The target is a DUF2538 family protein from an unclassified Paenibacillus.

Target sequence: MYFYNEYHQFNFHVMLEKYPIAQQNAEYRVACYIVAHPEIYEKATRKSWENIFDEWMDTEDFSRGIQLLIDLGLHLYGGGFHRFDLLYGIETWDIGNYSVFKQACEIRKSFA

Starting antibody Fv, numbered sequentially along each chain: VH: EVQLVESGGGLVKPGGSLKLSCAASGFKVGKYLMSWVRQTPEKRLEWVAMISARENDGYYPDSVKGRFTISRDNAKNTLYLQMSSLRSEDTAMYYCARLLANGVVAYWGQGTLVTVSS VL: DIQMTQSPASQSASLGESVTITCLASQTISFRLAWYQQKPGKSPQLLIYAAVLLKDGVPSRFSGSGSGTKFSFKISSLQAEDFVSYYCQQNYNKPLTFGGGTKLEIK

Here is the predicted structure of the unmutated complex.
């Protein structure tokens, strides 16, 4: 499994402990993987939250590339209730974040 | 604290129109999935409208499509439901709702009553 | 459209007993099911989401189980305030649909 860095991997384990359903559910697993990204996780954990995609989404600022990873997570988690611009994501992400995108797709596929 | 307060309900004759309002506080309505859910006199819960986060795409079940329009005013932090061509079966308590990203109805207002009667 | 068949429509029970409410989906909905409580004169309130996850602040006597098409909601050690109405909701596809409800009455 690909991780952006060692903090991404550590954060993912913490997210799986917080949301054990992610061990059985691809939608929750991919959401945990995306939110575990260091640049997302650091800001998301500044607030107490119950839901994976919660209040931190509208109270924190993210770079365009990171916002596109959040949008990807919302799309894969929410079953298409949220728009995602794949071409814009591919053109914006560096190689590390592009690899996060590919891994997120593989996680979501694993139970489809 | 998330609060949703509906207003604009009342008595209306069949074929009439009403516009419901939902004043939101504690969050920005433009950043979340928002919805209207109604409860009939028979206590059935029915989803009647959804508006997408960050975009203004409205979604409706066939029972109200073409008659109801969901919209929001982000400057006023207010959600709306414009209802037209009202029928007796539209009689219900109408709840404003904020949804989780995956469509779970997480926060409900107190409701506003709409009665459609001759 | 996904039909949610909730049973029973009403149930009588005594304080301290346990009850189970069932929702059947007309197609698989994975874990995308929520349970709501509605007290008389109040709006519904979310209790359980993702079939099994308790909303923060909800007492542990409430639980949910199931996936796919069959889902159960259980209340253990019934308290006086639990004798109200309950609904399931699928969040798999539009249109979002609810079960017909269950009214829980004290015996």
């Amino acid at each position: 499994m690909y991780f952006y860095n060692e903090y991404h991997q550590f954060n993912f384990h913490v997210m799986l402990e917080k949301y054990p359903i992610a061990q059985q559910n691809a939608e929750y697993r991919v959401a945990c993987y995306i939110v575990a990204h260091p640049e997302i996780y650091e800001k998301a954990t500044r607030k107490s939250w119950e839901n994976i995609f919660d209040e931190w989404m509208d109270t924190e600022d993210f770079s365009r590339g990171i916002q596109l990873l959040i949008d990807l997570g919302l799309h894969l988690y929410g079953g298409g209730f949220h728009r995602f611009d794949l071409l814009y994501g591919i053109e914006t992400w560096d190689i590390g974040n592009y690899s996060v995108f590919k891994q997120a797709c593989e996680i979501r596929k694993s139970f489809a | 604290e998330v609060q949703l307060v509906e207003s604009g309900g009342g008595l209306v004759k069949p074929g009439g129109s009403l516009k419901l309002s939902c004043a939101a506080s504690g969050f920005k309505v433009g950043k979340y999935l928002m919805s209207w859910v109604r409860q009939t006199p028979e206590k059935r819960l029915e989803w009647v409208a959804m508006i997408s986060a960050r975009e203004n795409d409205g979604y409706y079940p066939d029972s109200v499509k073409g008659r109801f329009t969901i919209s929001r005013d982000n400057a006023k932090n207010t959600l709306y439901l414009q209802m037209s061509s009202l029928r007796s079966e539209d009689t219900a308590m109408y709840y404003c709702a904020r949804l989780l990203a995956n469509g779970v109805v997480a926060y409900w207002g107190q409701g506003t009553l709409v009665t459609v009667s001759s | 459209d996904i039909q949610m068949t909730q049973s029973p429509a009403s149930q009588s029970a005594s304080l301290g007993e346990s009850v189970t409410i069932t929702c059947l989906a007309s197609q698989t909905i994975s874990f995308r099911l929520a349970w709501y409580q509605q007290k008389p004169g109040k709006s519904p309130q979310l209790l359980i989401y993702a079939a099994v996850l308790l909303k923060d602040g909800v007492p542990s006597r409430f639980s949910g189980s199931g996936s796919g098409t069959k889902f159960s909601f259980k209340i253990s050690s019934l308290q006086a305030e639990d004798f109200v109405s309950y609904y399931c909701q699928q969040n798999y596809n539009k249109p979002l649909t609810f079960g017909g409800g269950t009214k829980l009455e004290i015996k």

All structures and outcomes here are computed predictions, not measurements, and real binding may differ.

Does changing heavy-chain tyrosine 32 to aspartate, heavy-chain alanine 101 to isoleucine and light-chain phenylalanine 31 to tyrosine improve or spoil binding? It is predicted to spoil it badly. The original residues rest against the target's Asp58, Tyr77 with His82, and Ile21, respectively. The variant cannot be placed reliably, so the cause is unclear. The starting design remains the parent, the best so far, on which each step builds.

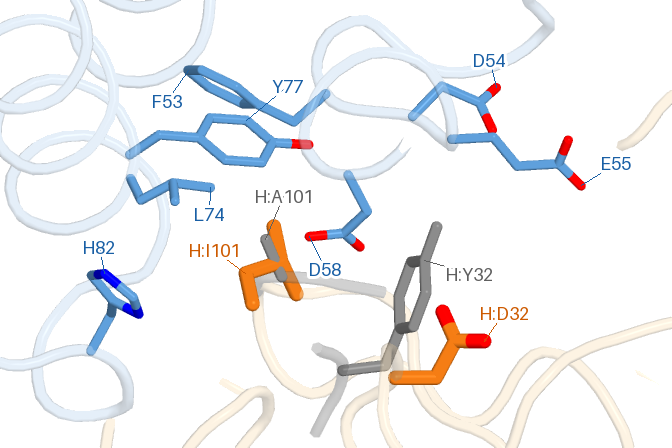
Heavy-chain alanine 101 to isoleucine and tyrosine 32 to aspartate, with old side chains gray, new ones orange, and target residues including Asp58, Tyr77 and His82 blue. The close-ups each come from a single predicted structure, whose polar contacts are dashed; the text counts only contacts that most of the models share.

If you mutate heavy-chain lysine 28 to threonine, heavy-chain asparagine 102 to glutamine and light-chain lysine 55 to arginine, what should you anticipate? A predicted improvement, and this becomes the parent. Asn102 hydrogen-bonds to target Tyr77, whereas the longer Gln102 reaches both that residue's backbone and target Glu27. Thr28 adds hydrogen bonds to target Asp58, while light-chain position 55 still only grazes target Glu50. The new bonds probably help, though no mutation is tested alone.

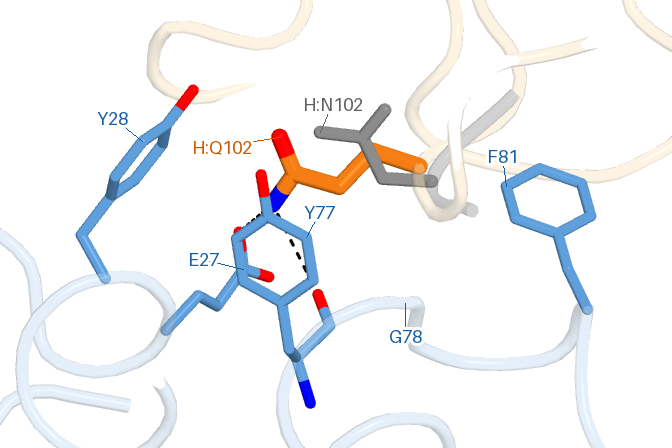
Heavy-chain asparagine 102 to glutamine, with target Glu27 and Tyr77.

Do heavy-chain alanine 106 to tyrosine and light-chain valine 52 to isoleucine make a stronger binder? Yes, it is modelled as stronger, and both carry forward. Tyr106 reaches target Glu50 with a hydrogen bond that alanine's side chain cannot make, and heavy-chain Arg98 gains a salt bridge to target Glu55. Light-chain position 52 makes no steady contact either way.

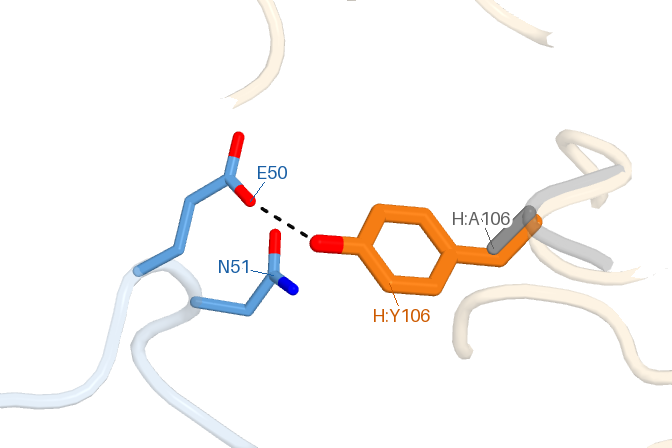
Heavy-chain alanine 106 to tyrosine, with target Glu50 and Asn51.

Is complex formation favored or disfavored by heavy-chain alanine 101 to asparagine, with light-chain arginine 32 to asparagine and tyrosine 49 to methionine? Strongly disfavored, in the prediction. Asn101 adds contacts with target Phe53 and Leu74. But Asn32 trades arginine's salt bridge to target Glu27 for a hydrogen bond and releases the Tyr77 and Gly78 backbone, while Met49 loses the bond to target Glu50. These losses seem to outweigh the gains.

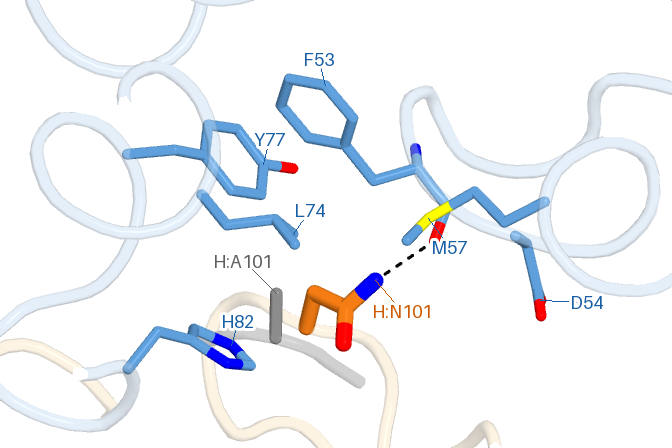
Heavy-chain alanine 101 to asparagine, with target Phe53, Leu74 and His82.

With heavy-chain serine 52 to glycine and tyrosine 106 to valine, is the design expected to keep, gain or lose binding? It is expected to lose some, so the parent stands. Ser52's hydrogen bond to the target's Phe81 backbone disappears, as does Tyr106's to Glu50. Neither smaller residue offers much in return, which may explain the decline.

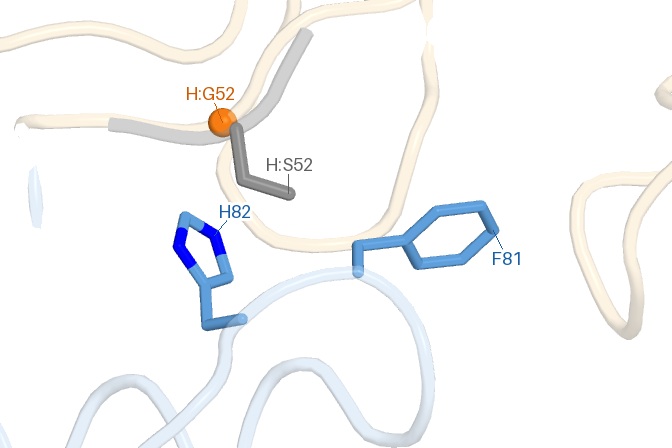
Heavy-chain serine 52 to glycine, with target Phe81 and His82.

Should you prioritize heavy-chain arginine 98 to histidine with glutamine 102 to tyrosine? No, predicted binding falls sharply. In the parent, Arg98 pairs with target Glu55, and Gln102 hydrogen-bonds to target Glu27, Tyr28 and the Tyr77 backbone. No trustworthy complex emerges, but a shorter, mostly neutral histidine would struggle to preserve the salt bridge.

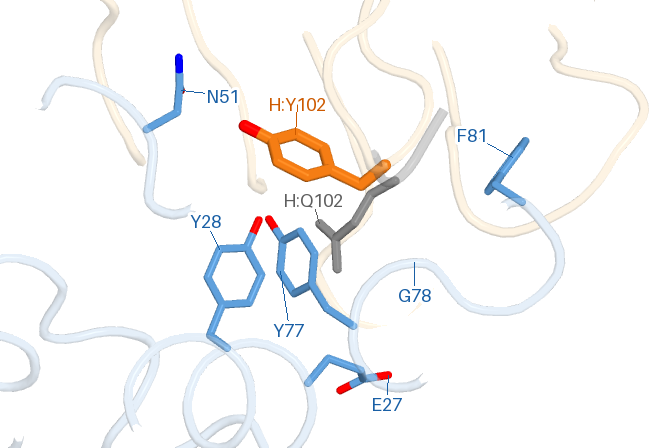
Heavy-chain glutamine 102 to tyrosine, with target Glu27, Tyr28 and Tyr77.

Does heavy-chain glutamine 102 to tyrosine improve or spoil binding when paired with light-chain lysine 94 to glutamine? It spoils predicted binding severely. Besides Gln102, this step removes a lysine that lies against target Phe81 and bonds to the Gly80 backbone. The variant's placement is too uncertain to read new contacts.

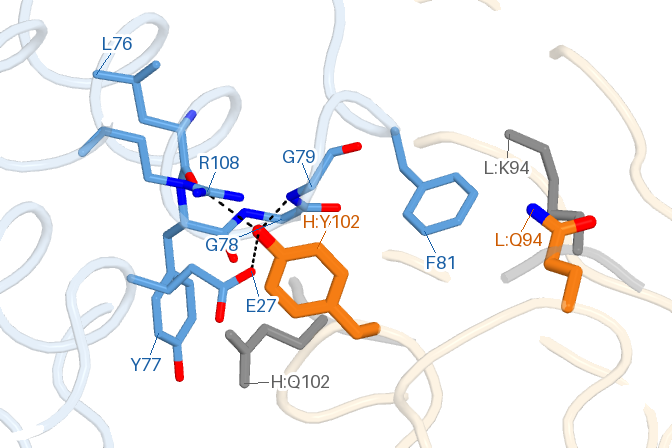
Heavy-chain glutamine 102 to tyrosine and light-chain lysine 94 to glutamine, with target Glu27, Tyr77 and Phe81.

What would you anticipate from heavy-chain glutamate 55 to tryptophan and glutamine 102 to tyrosine, plus light-chain arginine 55 to lysine? A steep computed decline. Trp55 still lies against target Arg83, and Tyr102 against target Tyr77, but both lose their predecessors' hydrogen bonds. The salt bridge from light-chain Arg32 to target Glu27 also goes, while Lys55 stays peripheral. Packing alone appears a poor substitute here.

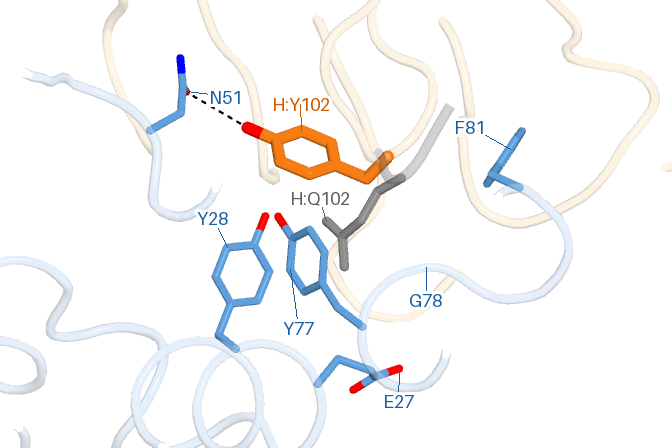
Heavy-chain glutamine 102 to tyrosine, with target Glu27, Tyr77 and Gly78.

Is the binder stronger with heavy-chain lysine 31 to arginine and glutamine 102 to leucine, plus light-chain arginine 32 to valine? No, it is predicted to be far weaker, with no dependable binding geometry. Arginine could in principle keep Lys31's salt bridge to target Asp58. The likelier problem is that two polar partners of target Glu27 become hydrocarbons.

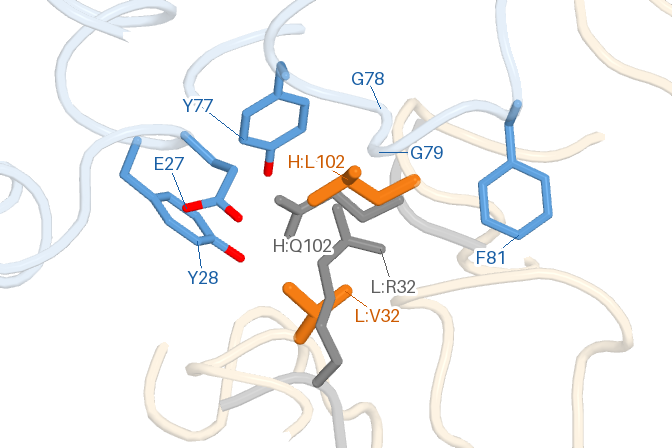
Heavy-chain glutamine 102 to leucine and light-chain arginine 32 to valine, with target Glu27, Tyr77 and Gly78.

Do heavy-chain alanine 101 to threonine and light-chain arginine 32 to glutamate favor or disfavor the complex? The model strongly disfavors it and settles on no clear arrangement. Replacing Arg32 with an acid probably repels target Glu27, and threonine may fit differently where alanine meets target Tyr77 and His82.

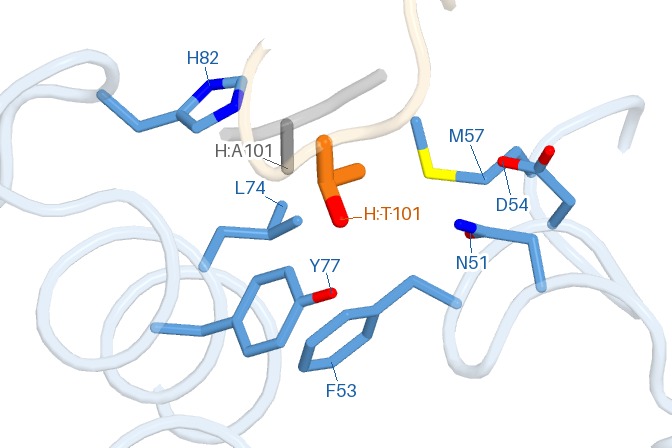
Heavy-chain alanine 101 to threonine, with target Tyr77 and His82.

Will the design keep, gain or lose binding with heavy-chain arginine 98 to glycine and glutamine 102 to leucine? It is expected to lose a great deal. Glycine gives up the salt bridge to target Glu55. Leu102 still touches target Tyr77 but cannot make glutamine's hydrogen bonds, again suggesting that filling this space is not enough.

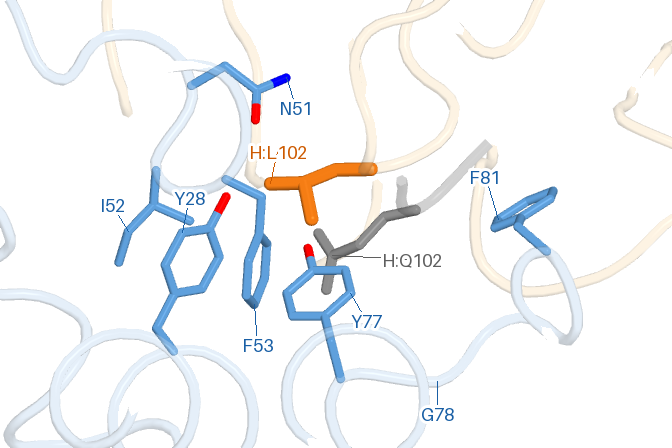
Heavy-chain glutamine 102 to leucine, with target Tyr28 and Tyr77.

Should heavy-chain threonine 28 to serine and leucine 100 to proline, with light-chain tyrosine 49 to arginine, be a priority? No, computed binding drops steeply. Ser28 loses the hydrogen bonds to target Asp58, and Arg49 loses the one to target Glu50 despite its complementary charge. Pro100, like leucine, only brushes target Asn51, but it may distort its loop, since heavy-chain Gln102 lets go of target Glu27.

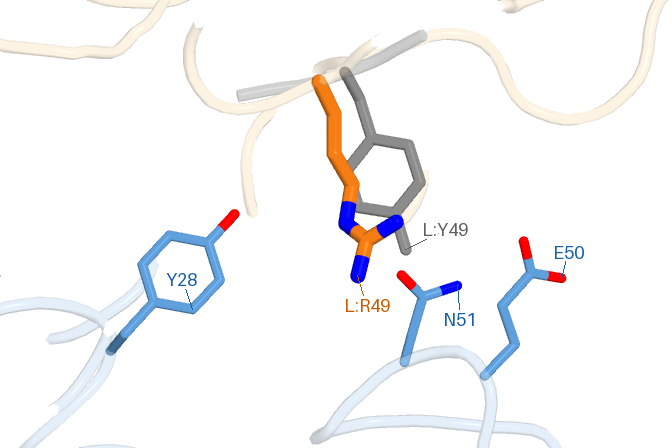
Light-chain tyrosine 49 to arginine, with target Glu50 and Asn51.

Do the light-chain mutations leucine 53 to tryptophan, arginine 55 to glutamate and aspartate 56 to threonine improve or spoil binding? They are predicted to spoil it greatly. Trp53 keeps leucine's contact with target Ile21 but loses Tyr28, and position 55 no longer skims target Glu50. Thr56 bonds to Glu50 and removes a nearby negative charge, yet light-chain Tyr49 loses its own bond there. The contacts single out no culprit.

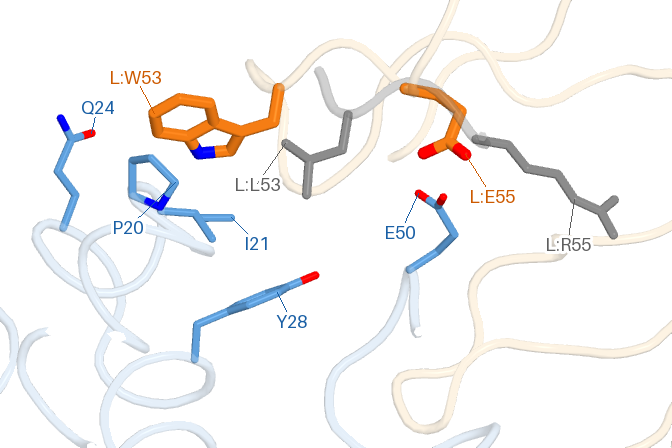
Light-chain leucine 53 to tryptophan and arginine 55 to glutamate, with target Ile21, Tyr28 and Glu50.

What should you expect from heavy-chain leucine 33 to lysine and alanine 101 to lysine, with light-chain phenylalanine 31 to threonine? A large predicted decline, with no reliable complex. In the parent, Leu33 sits against target Phe81 and Ala101 against target Tyr77 and His82, while Phe31 hardly reaches the target. Burying charges among those rings is plausibly costly.

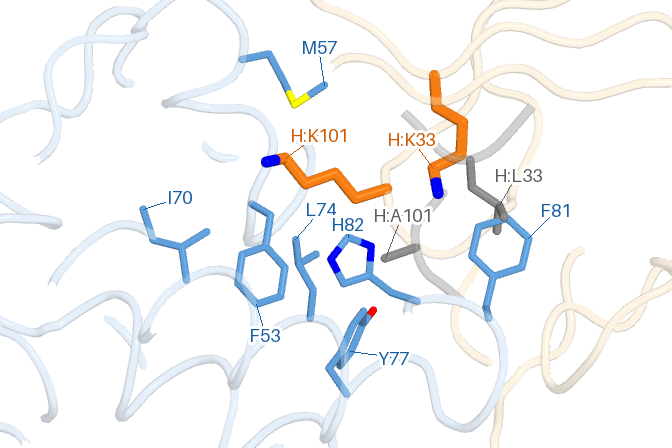
Heavy-chain alanine 101 to lysine and leucine 33 to lysine, with target Tyr77, Phe81 and His82.

Is a variant with heavy-chain serine 52 to leucine and arginine 54 to lysine, plus light-chain asparagine 91 to serine, a stronger binder? Yes, it is predicted to be, and it becomes the parent. Leu52 exchanges a hydrogen bond to the target's Phe81 backbone for packing against that residue, which may suit an aromatic neighbor better. Lys54 keeps the salt bridge to target Asp71, and position 91 stays marginal. The gain comes even though heavy-chain Thr28 loses its bonds to target Asp58.

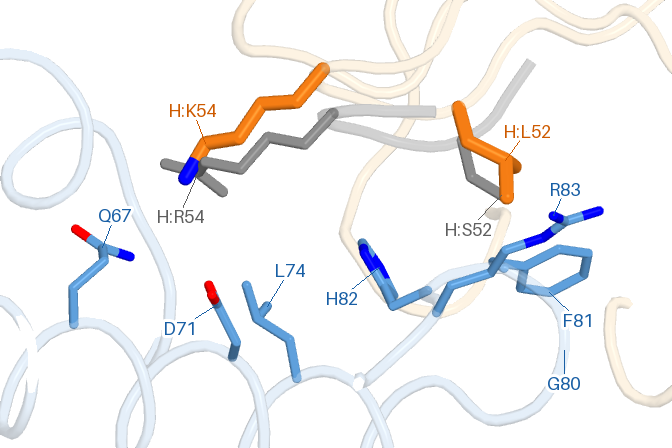
Heavy-chain serine 52 to leucine and arginine 54 to lysine, with target Asp71 and Phe81.

Is the complex favored or disfavored by heavy-chain glycine 103 to aspartate and light-chain alanine 50 to phenylalanine? Heavily disfavored in the model, which finds no convincing fit. Gly103 lies just beside target Phe81 and Ala50 rests on target Tyr28, so larger side chains may lack room.

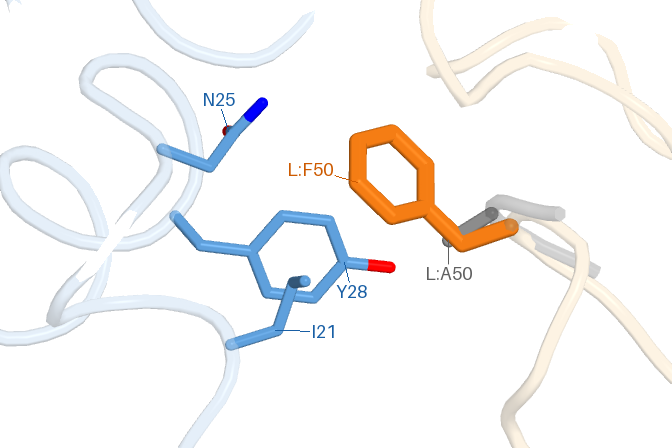
Light-chain alanine 50 to phenylalanine, with target Ile21, Asn25 and Tyr28.

The best design, predicted to bind far better than the start, carries heavy-chain Thr28, Leu52, Lys54, Gln102 and Tyr106, and light-chain Ile52, Arg55 and Ser91.

Its sequence: VH: EVQLVESGGGLVKPGGSLKLSCAASGFTVGKYLMSWVRQTPEKRLEWVAMILAKENDGYYPDSVKGRFTISRDNAKNTLYLQMSSLRSEDTAMYYCARLLAQGVVYYWGQGTLVTVSS VL: DIQMTQSPASQSASLGESVTITCLASQTISFRLAWYQQKPGKSPQLLIYAAILLRDGVPSRFSGSGSGTKFSFKISSLQAEDFVSYYCQQSYNKPLTFGGGTKLEIK

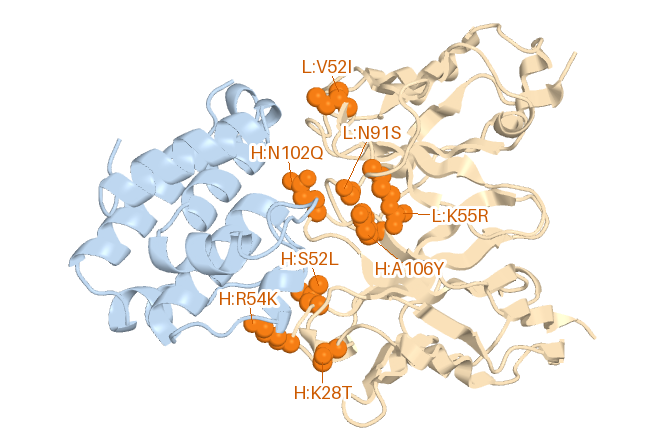
The whole final complex, with the target pale blue, the binder pale orange and side chains that differ from the start as orange spheres.

The predictions favor a binder that gives the target's acids well-placed partners. Target Glu27 and the Tyr77 backbone take heavy-chain Gln102 and light-chain Arg32. Target Glu50 takes hydrogen bonds from heavy-chain Tyr106 and light-chain Tyr49. Target Glu55, Asp58 and Asp71 pair with positive charges at heavy-chain positions 98, 31 and 54.

They also favor nonpolar packing: heavy-chain Leu33, Met50 and Leu52 around target Phe81, heavy-chain Ala101 against target Tyr77 and His82, and light-chain Ala50, Ile52 and Leu53 over target Ile21 and Tyr28. Because the mutations come in groups, these preferences are inferred. They argue against trading the polar partners of target Glu27 for hydrophobic or acidic residues, adding charges at heavy-chain positions 33 and 103 beside target Phe81, and enlarging the alanines at heavy-chain 101 and light-chain 50.